The target is a DUF3558 domain-containing protein from Actinophytocola.

Target sequence: MTAAVLGVATLGALVACDSATEGQPKPTETGSQSSETSSEPTTSESEEPEYSLARLCELLSSDEAEELGGSAEGEKGNSLRDGHAICTWENETSLMVGFQEGVTTANVDTGPSITNTPTEIDGLPAVQSLNTDTVVSCDVLVDLPSGRLVHATAGVLSAGEGKYDPCEVANQMANLIIPRVKDQ

Starting nanobody (VHH), numbered sequentially along the chain: QVQLVETGGGLVQPGGSLRLSCTASGFTFSDFQMNWVRQAPGKGLEWLSLISADGSKTSYADSVKGRFTISRDNAKNTLYLQMNSLQPDDTAVYFCARGVDPFTVNGEQYFLHWGQGTQVTVSS

A model of the two together, with the target as the first chain:
Amino acid sequence: MTAAVLGVATLGALVACDSATEGQPKPTETGSQSSETSSEPTTSESEEPEYSLARLCELLSSDEAEELGGSAEGEKGNSLRDGHAICTWENETSLMVGFQEGVTTANVDTGPSITNTPTEIDGLPAVQSLNTDTVVSCDVLVDLPSGRLVHATAGVLSAGEGKYDPCEVANQMANLIIPRVKDQ
Amino acid sequence: QVQLVETGGGLVQPGGSLRLSCTASGFTFSDFQMNWVRQAPGKGLEWLSLISADGSKTSYADSVKGRFTISRDNAKNTLYLQMNSLQPDDTAVYFCARGVDPFTVNGEQYFLHWGQGTQVTVSS
């Protein structure tokens, strides 16, 4: 009967692989003192993003809102219909940001006092909507990849008359906000 | 701080009349279009009427056209809704709202600020 001892050499090979403990530690220590530049800036509060559509009043800094003619502090509000959150900054201008789900720039309203201009904000499809019917205001509507529609709106109040172009302000506002919320 | 306070609601018989008032503070009232909206029990928000900032232009939903009249007094920071020929279907909480002007998507209005509302009940 054949003593098939073939496996011995094979086993030896396996054992050798198994014992590769030649001081591998992946845990090399410690080894060197990496220069702790030490000050690698840590992301701060951890896992929350710096900007979020859940925190609309933080999407503009006080300086940015004031540069656009708004108030330094944003005021939270909601729509009556669906409770959609908004934030406003009002002083010489009235700035507003909000978002919707289930609609896109293809749903933008039309009318004799409305001028819609297709545009792009940070490479995303957008529409600038100027309304001159009652109070002159401009809304920049931006389609996010998530399917959310972001509104950046500017109106010029009596205190700001002659100082601002509402569409220019709305476009500047959108250019600040959209990169901050583009992946949301 | 923007504040809107509605008054003048109450119980009225069918065919009756009411006049609602909305007193505004905390903003320049004459800068803004103003609106009346209502919410019937278990229903969504229904836009009723708007008036332009200077009061020169008004618009009405078909459901109230000819029965309701919107007006404003910018010197008193007050918005009004005269409601005539009231019917049971007019039973709702009525809100004044400072609107975002314009309608920009799908015919939906966004209202930045609204009051607590005043109850109108039309019942025999």

All structures and binding changes here are computed predictions, not measurements.

## Design 1: Q109P

Binder Q109, in CDR3, has no consistent contact with the target. The Q109P variant is predicted to associate far less readily than the starting design, which remains the parent sequence. The variant cannot be placed reliably on the target. Proline may restrict the backbone where the loop needs another shape.

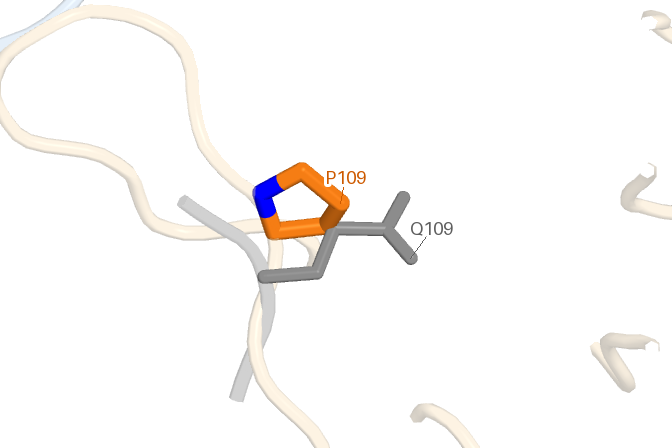
Q109P overlaid on the parent's pose, with the old side chain gray and the new one orange; target residues, blue in other close-ups, are too distant to appear. Dashes in these pictures mark polar contacts in a single prediction; a bond that most other predictions lack is treated as absent in the text.

## Design 2: D31T

In CDR1, D31 rests against target L157 and S158 and hydrogen-bonds to that serine's side chain and backbone. Predicted binding after D31T is much weaker, and the mutation is dropped. No dependable complex emerges. Neutral, branched threonine probably cannot reproduce the carboxylate's hydrogen bonds.

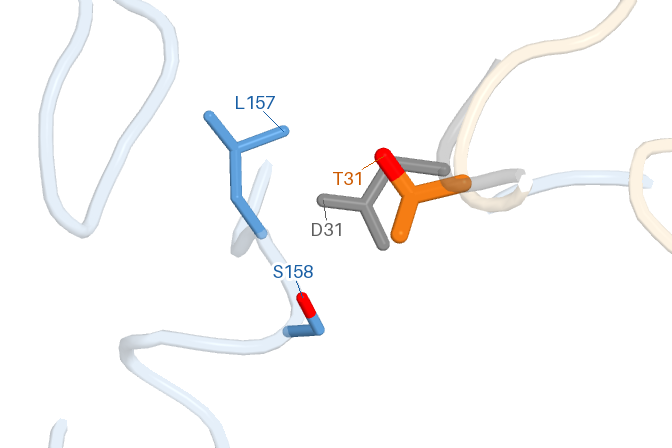
D31T overlaid on the parent's pose, beside target L157 and S158.

## Design 3: T28S

T28, also in CDR1, only grazes target S158. The T28S change seems to hurt predicted binding and is not kept. The binder repositions, but serine grazes the same residue, so the contacts do not explain the loss.

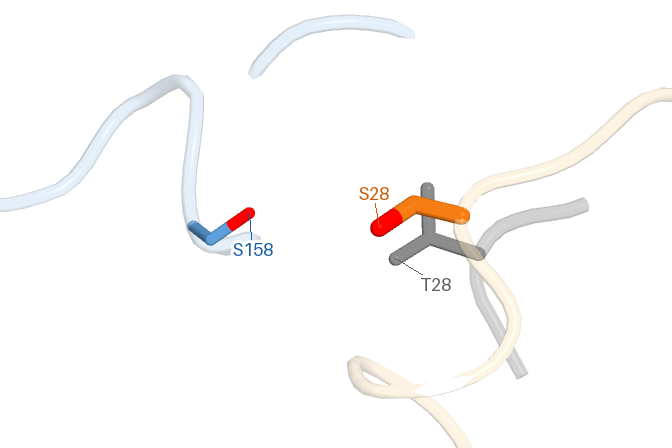
T28S near target S158.

## Design 4: D101P

D101 in CDR3 hydrogen-bonds to target T134 and, through its backbone, to target S137. With D101P, predicted affinity rises, and this variant becomes the parent sequence.

Proline only brushes target S94, M96, S137 and T153, but the binder resettles with its F103 against target I86, M96 and G98. Proline may shape the loop for this hydrophobic packing, outweighing the loss of binder E108's salt bridge to target R81 and binder L112's contact with target I86.

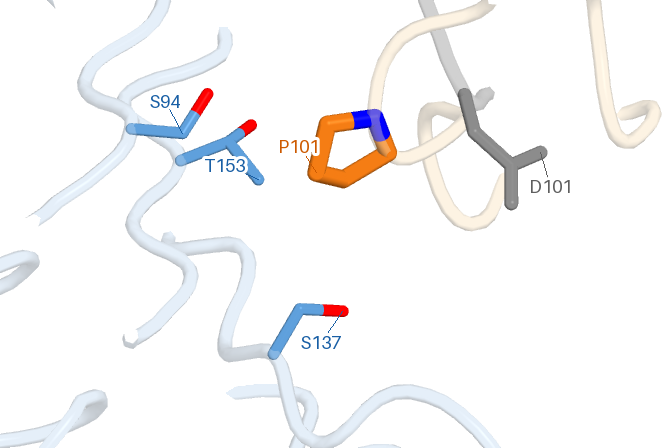
D101P with target S94, S137 and T153, the earlier binder overlaid on the new pose.

## Design 5: F103V/Y110F

In CDR3, F103 lies against target I86, M96, G98, Q100 and H151, and binder Y110 against target N78, S79 and I86. The double mutant is predicted to associate about as readily as the parent sequence, which is retained.

Valine keeps only target H151, while binder F110 adds target H84, M96 and H151 to the tyrosine's contacts. One aromatic ring may be compensating for the loss of the other.

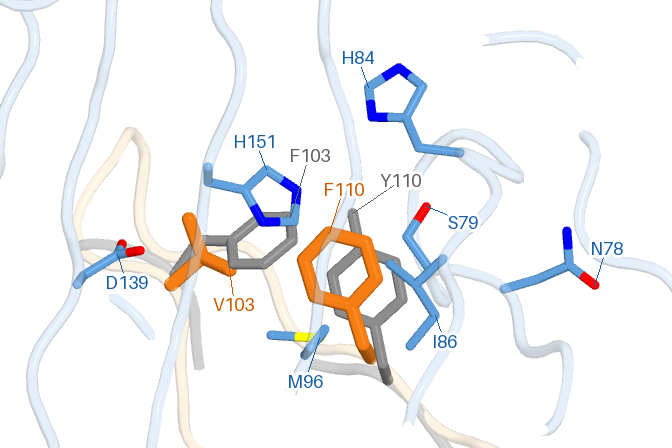
F103V/Y110F among target N78, S79, H84, I86, M96 and H151.

## Design 6: T104W/Y110N

CDR3's T104 pairs backbone to backbone with target D109 and hydrogen-bonds to target S129 and D139. Binder Y110 covers target N78, S79 and I86. Modelled binding after T104W/Y110N is far weaker, and neither mutation is kept.

Both new residues make only glancing contact, and binder F103 leaves target I86, G98 and H151 as the binder moves. Tryptophan may be too bulky for threonine's polar site, or asparagine too small to replace a ring.

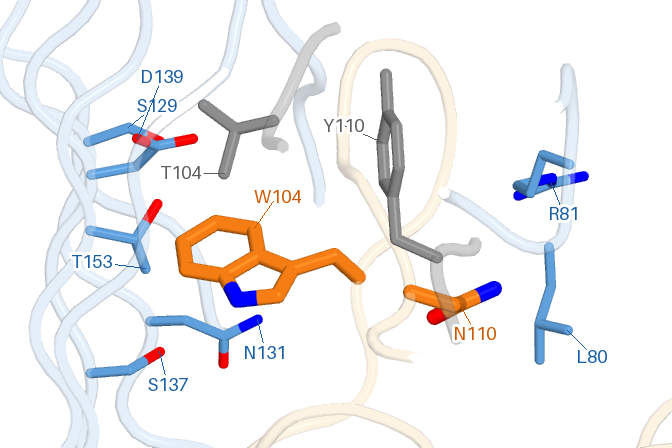
T104W/Y110N with target L80, R81, S129, N131 and D139, the earlier binder overlaid on the new pose.

## Design 7: F32Y/T104H

F32 in CDR1 contacts target E90 and L157, while binder T104 hydrogen-bonds to target D109, S129 and D139. The F32Y/T104H change appears to hurt computed binding, so the parent sequence stands.

Tyrosine gains a hydrogen bond to target E90 but loses target L157. Histidine preserves the backbone bonds but not threonine's side-chain bonds, and the binder sits differently. Either loss could contribute.

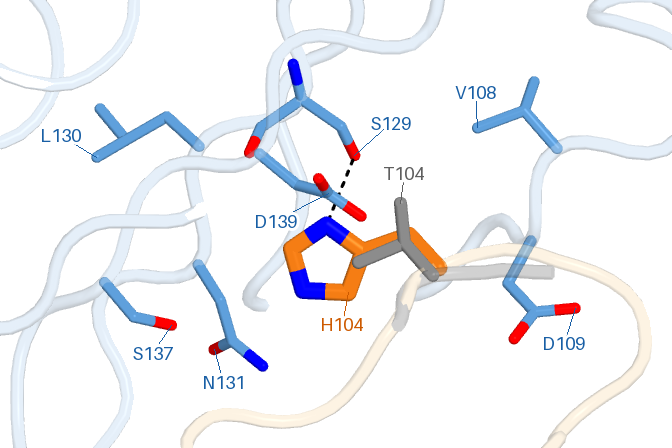
T104H with target D109, S129, N131 and D139.

## Design 8: D31S

Binder D31 still touches target L157 and hydrogen-bonds to target S158. With D31S, expected affinity falls sharply, and aspartate stays.

Serine merely skims both residues. Despite new CDR2 contacts with target T134, binder K57 loses its salt bridge to target D133 and binder F32 leaves target E90. As with threonine, a hydroxyl seems a poor substitute for the carboxylate.

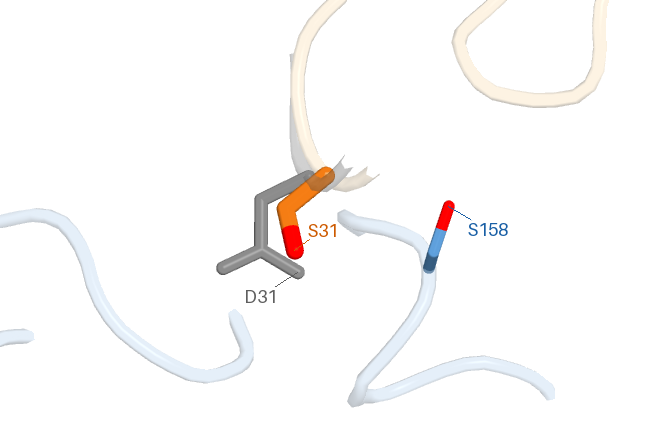
D31S beside target S158, the earlier binder overlaid on the new pose.

## Design 9: S52N/P101D

S52 in CDR2 lightly touches target T134, and binder P101 brushes target S94, M96, S137 and T153. The S52N/P101D variant is predicted to associate less readily than the parent sequence and is set aside.

Asparagine settles against target T134, but aspartate only grazes target S137, and the repositioned F103 of the binder loses target I86 and M96. This mirrors design 4, making proline's removal the likelier cause.

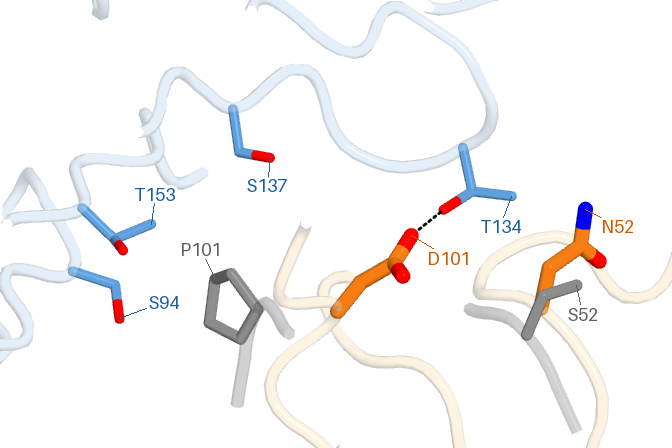
S52N/P101D with target S94, T134, S137 and T153.

## Design 10: A53L/S59R

Both positions lie in CDR2, where A53 just reaches target V135 and binder S59 has no regular partner. Predicted binding after A53L/S59R is stronger, and both mutations enter the parent sequence.

Leucine rests against target V135, and arginine forms a salt bridge with target D133. The binder adjusts, bringing its Q33 and L50 to target T134, although its F103 leaves target I86. A larger hydrophobe beside valine and a positive charge beside aspartate are both plausible gains, but neither is tested alone.

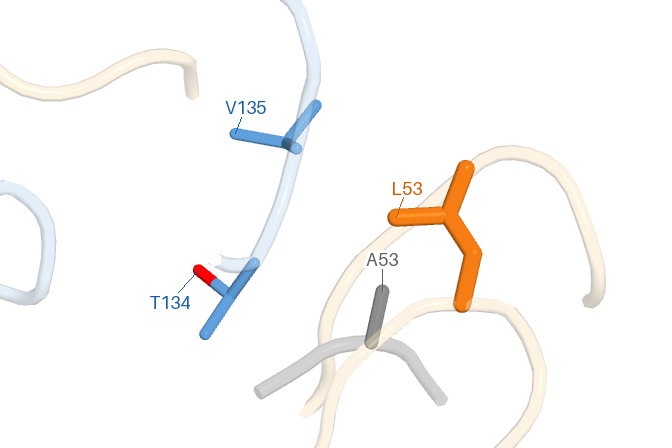
A53L beside target T134 and V135.

## Design 11: N106M/L112G

In CDR3, the backbone of N106 hydrogen-bonds to target D109, and binder L112 lies across target E75, K76, G77, I86 and T88. The N106M/L112G change seems to hurt predicted binding badly and is discarded.

Methionine keeps the backbone bond and adds contacts with target R81 and N107, while glycine only skims target K76 and G77 in an altered pose. Removing leucine probably sacrifices packing and loosens the loop, though methionine may contribute too.

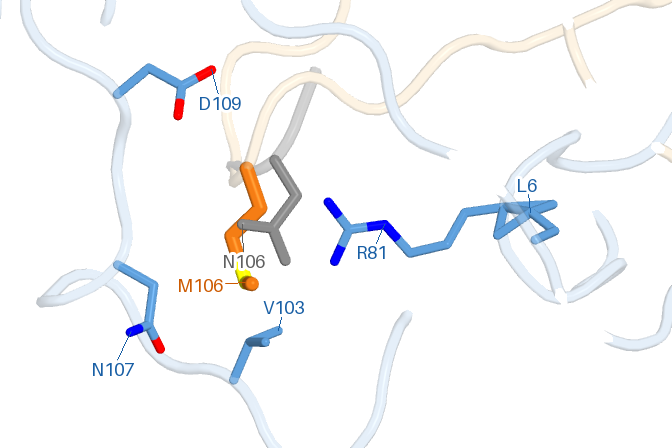
N106M with target R81, V103, N107 and D109.

## Design 12: N106P/E108P

Binder N106 has its backbone bond to target D109. Nearby in CDR3, E108 hydrogen-bonds to target S79 and, in this parent, again forms a salt bridge with target R81. With N106P/E108P, modelled affinity rises, giving a new parent sequence.

The backbone of P106 now bonds to target Q100, and binder P108 leans on target S79. Binder V100 and F103 gain target I86, and binder P101 gains target M96. Together the prolines may stiffen CDR3 in a shape that suits this hydrophobic patch.

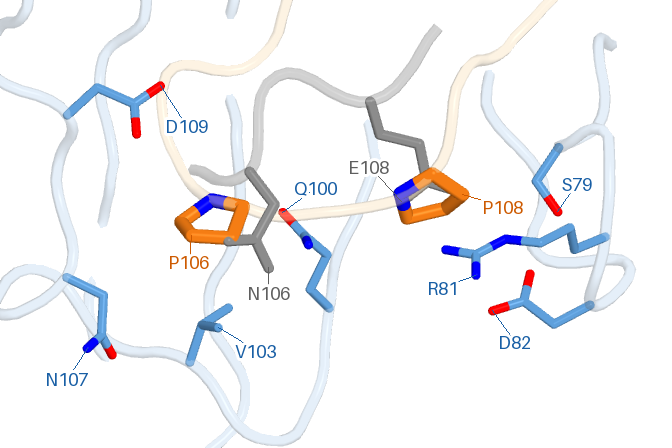
N106P/E108P with target S79, R81, Q100 and D109.

## Design 13: V105R/P108Q

CDR3's V105 touches target L149, and its P108 touches target S79. The V105R/P108Q variant is expected to associate far less readily than the parent sequence and is not carried forward.

Arginine lies against target D139 instead, and glutamine scarcely reaches target Q100. The binder moves, losing the I86 and M96 contacts gained on the target in design 12. A long, charged side chain may fit poorly in valine's nonpolar site, and losing proline may relax the loop.

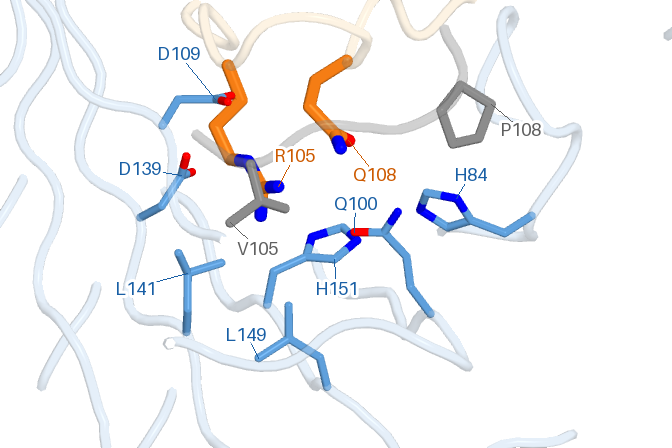
V105R/P108Q with target Q100, D139, L141 and L149, the earlier binder overlaid on the new pose.

## Design 14: P106L

Binder P106 hydrogen-bonds through its backbone to target Q100. Computed binding after P106L is much weaker, so proline stays.

Leucine contacts target N107 and V108 instead, while binder V100 and F103 slip off target I86 and binder P101 off target M96. This single mutation suggests that P106 helps hold its CDR3 neighbors in place.

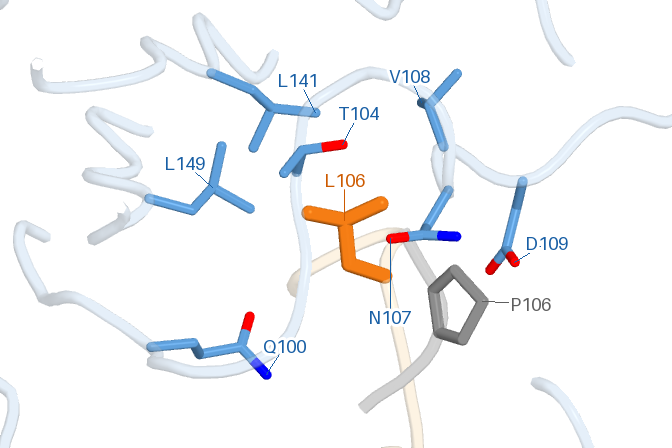
P106L with target Q100, N107, V108 and D109.

## Design 15: D31E/L50H

Binder D31 engages target L157 and S158, and L50 in CDR2 sits against target T134. The D31E/L50H change seems to hurt modelled binding severely and is rejected.

The complex is too uncertain to assign contacts. Glutamate keeps the charge but may be too long for aspartate's hydrogen bonds, and histidine may fit poorly in leucine's place.

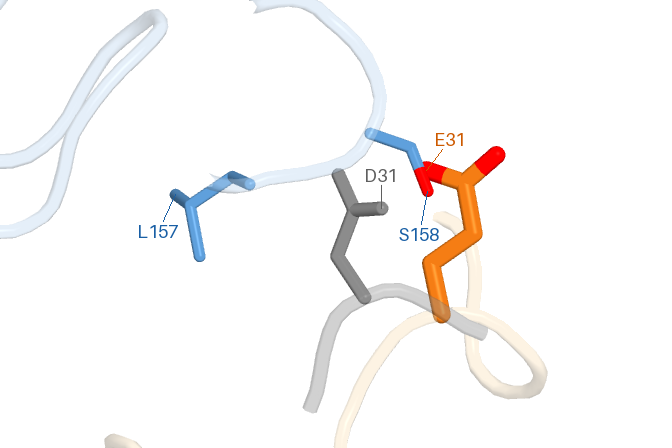
D31E beside target L157 and S158.

## Design 16: L50V/P108S

Binder L50 and P108 rest on target T134 and S79, respectively. With L50V/P108S, predicted affinity falls steeply, leaving the parent sequence unchanged.

Neither replacement holds a lasting contact. Binder F111 also loses its backbone pairing with target N78, and binder L112 leaves target K76. Valine may be too short, and serine may leave CDR3 too flexible.

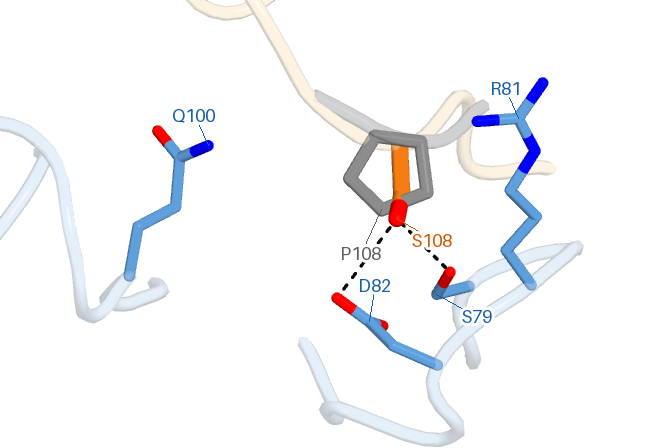
P108S with target S79, R81, D82 and Q100.

## Design 17: D31G/P102E

Binder D31 contacts target L157 and bonds to target S158, while P102 in CDR3 brushes target N131, V135 and S137. The D31G/P102E variant is predicted to associate far less readily than the parent sequence and is dropped.

No trustworthy binding arrangement emerges. Losing aspartate could be enough, given designs 2 and 8, so the effect of P102E is unclear.

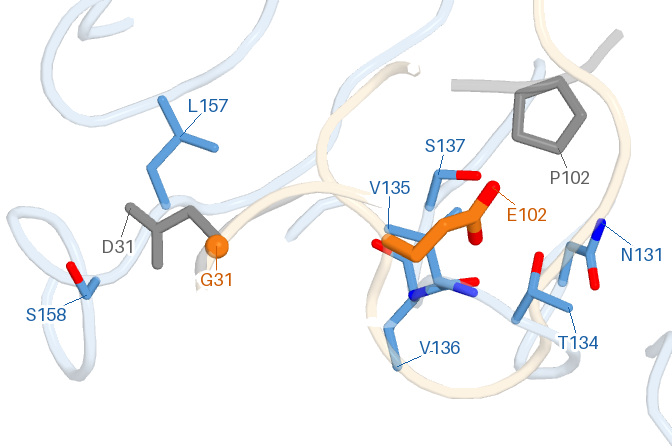
D31G/P102E overlaid on the parent's pose, with target N131, V135, S137, L157 and S158.

## The resulting binder

The best sequence is design 12, carrying A53L/S59R/D101P/N106P/E108P. It is predicted to bind far more strongly than the starting nanobody, with a confidently modelled interface.

Final sequence: QVQLVETGGGLVQPGGSLRLSCTASGFTFSDFQMNWVRQAPGKGLEWLSLISLDGSKTRYADSVKGRFTISRDNAKNTLYLQMNSLQPDDTAVYFCARGVPPFTVPGPQYFLHWGQGTQVTVSS

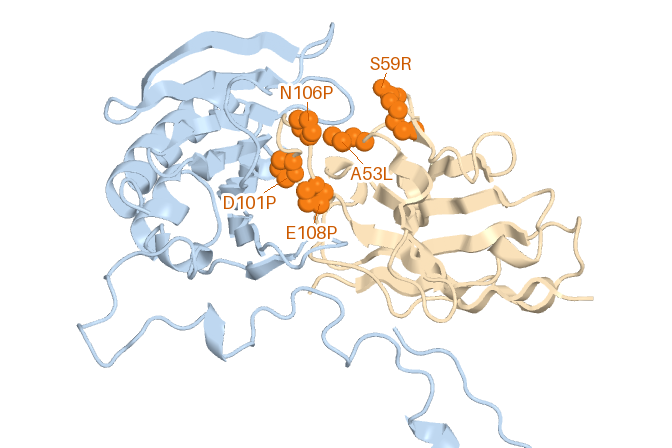
The whole final complex, with the target pale blue, the binder pale orange and side chains that differ from the start as orange spheres.

## What this target wants from a binder

The predictions favor a CDR3 that lays hydrophobic side chains across the target's strands. Binder V100, P101 and F103 cover the patch around target I86 and M96, with binder Y110 and L112 alongside. Prolines at binder positions 101, 106 and 108 appear to support this shape, although 108 is never tested alone. Paired mutations also suggest keeping a small hydrogen-bonding residue at 104 and a compact nonpolar one at 105.

In CDR1, the predictions favor aspartate at 31, facing target S158, and threonine over serine at 28. In CDR2, they favor leucines at 50 and 53 against target T134 and V135, and positive charges at 57 and 59 beside target D133, though none of these CDR2 contributions is isolated.

They disfavor replacing binder D31, exchanging P106 for leucine and placing proline at 109. Combinations that put bulk at 104, arginine at 105 or glycine at 112 also fare poorly. Preserving CDR3's fit to the hydrophobic patch seems to matter more than keeping its salt bridge to target R81.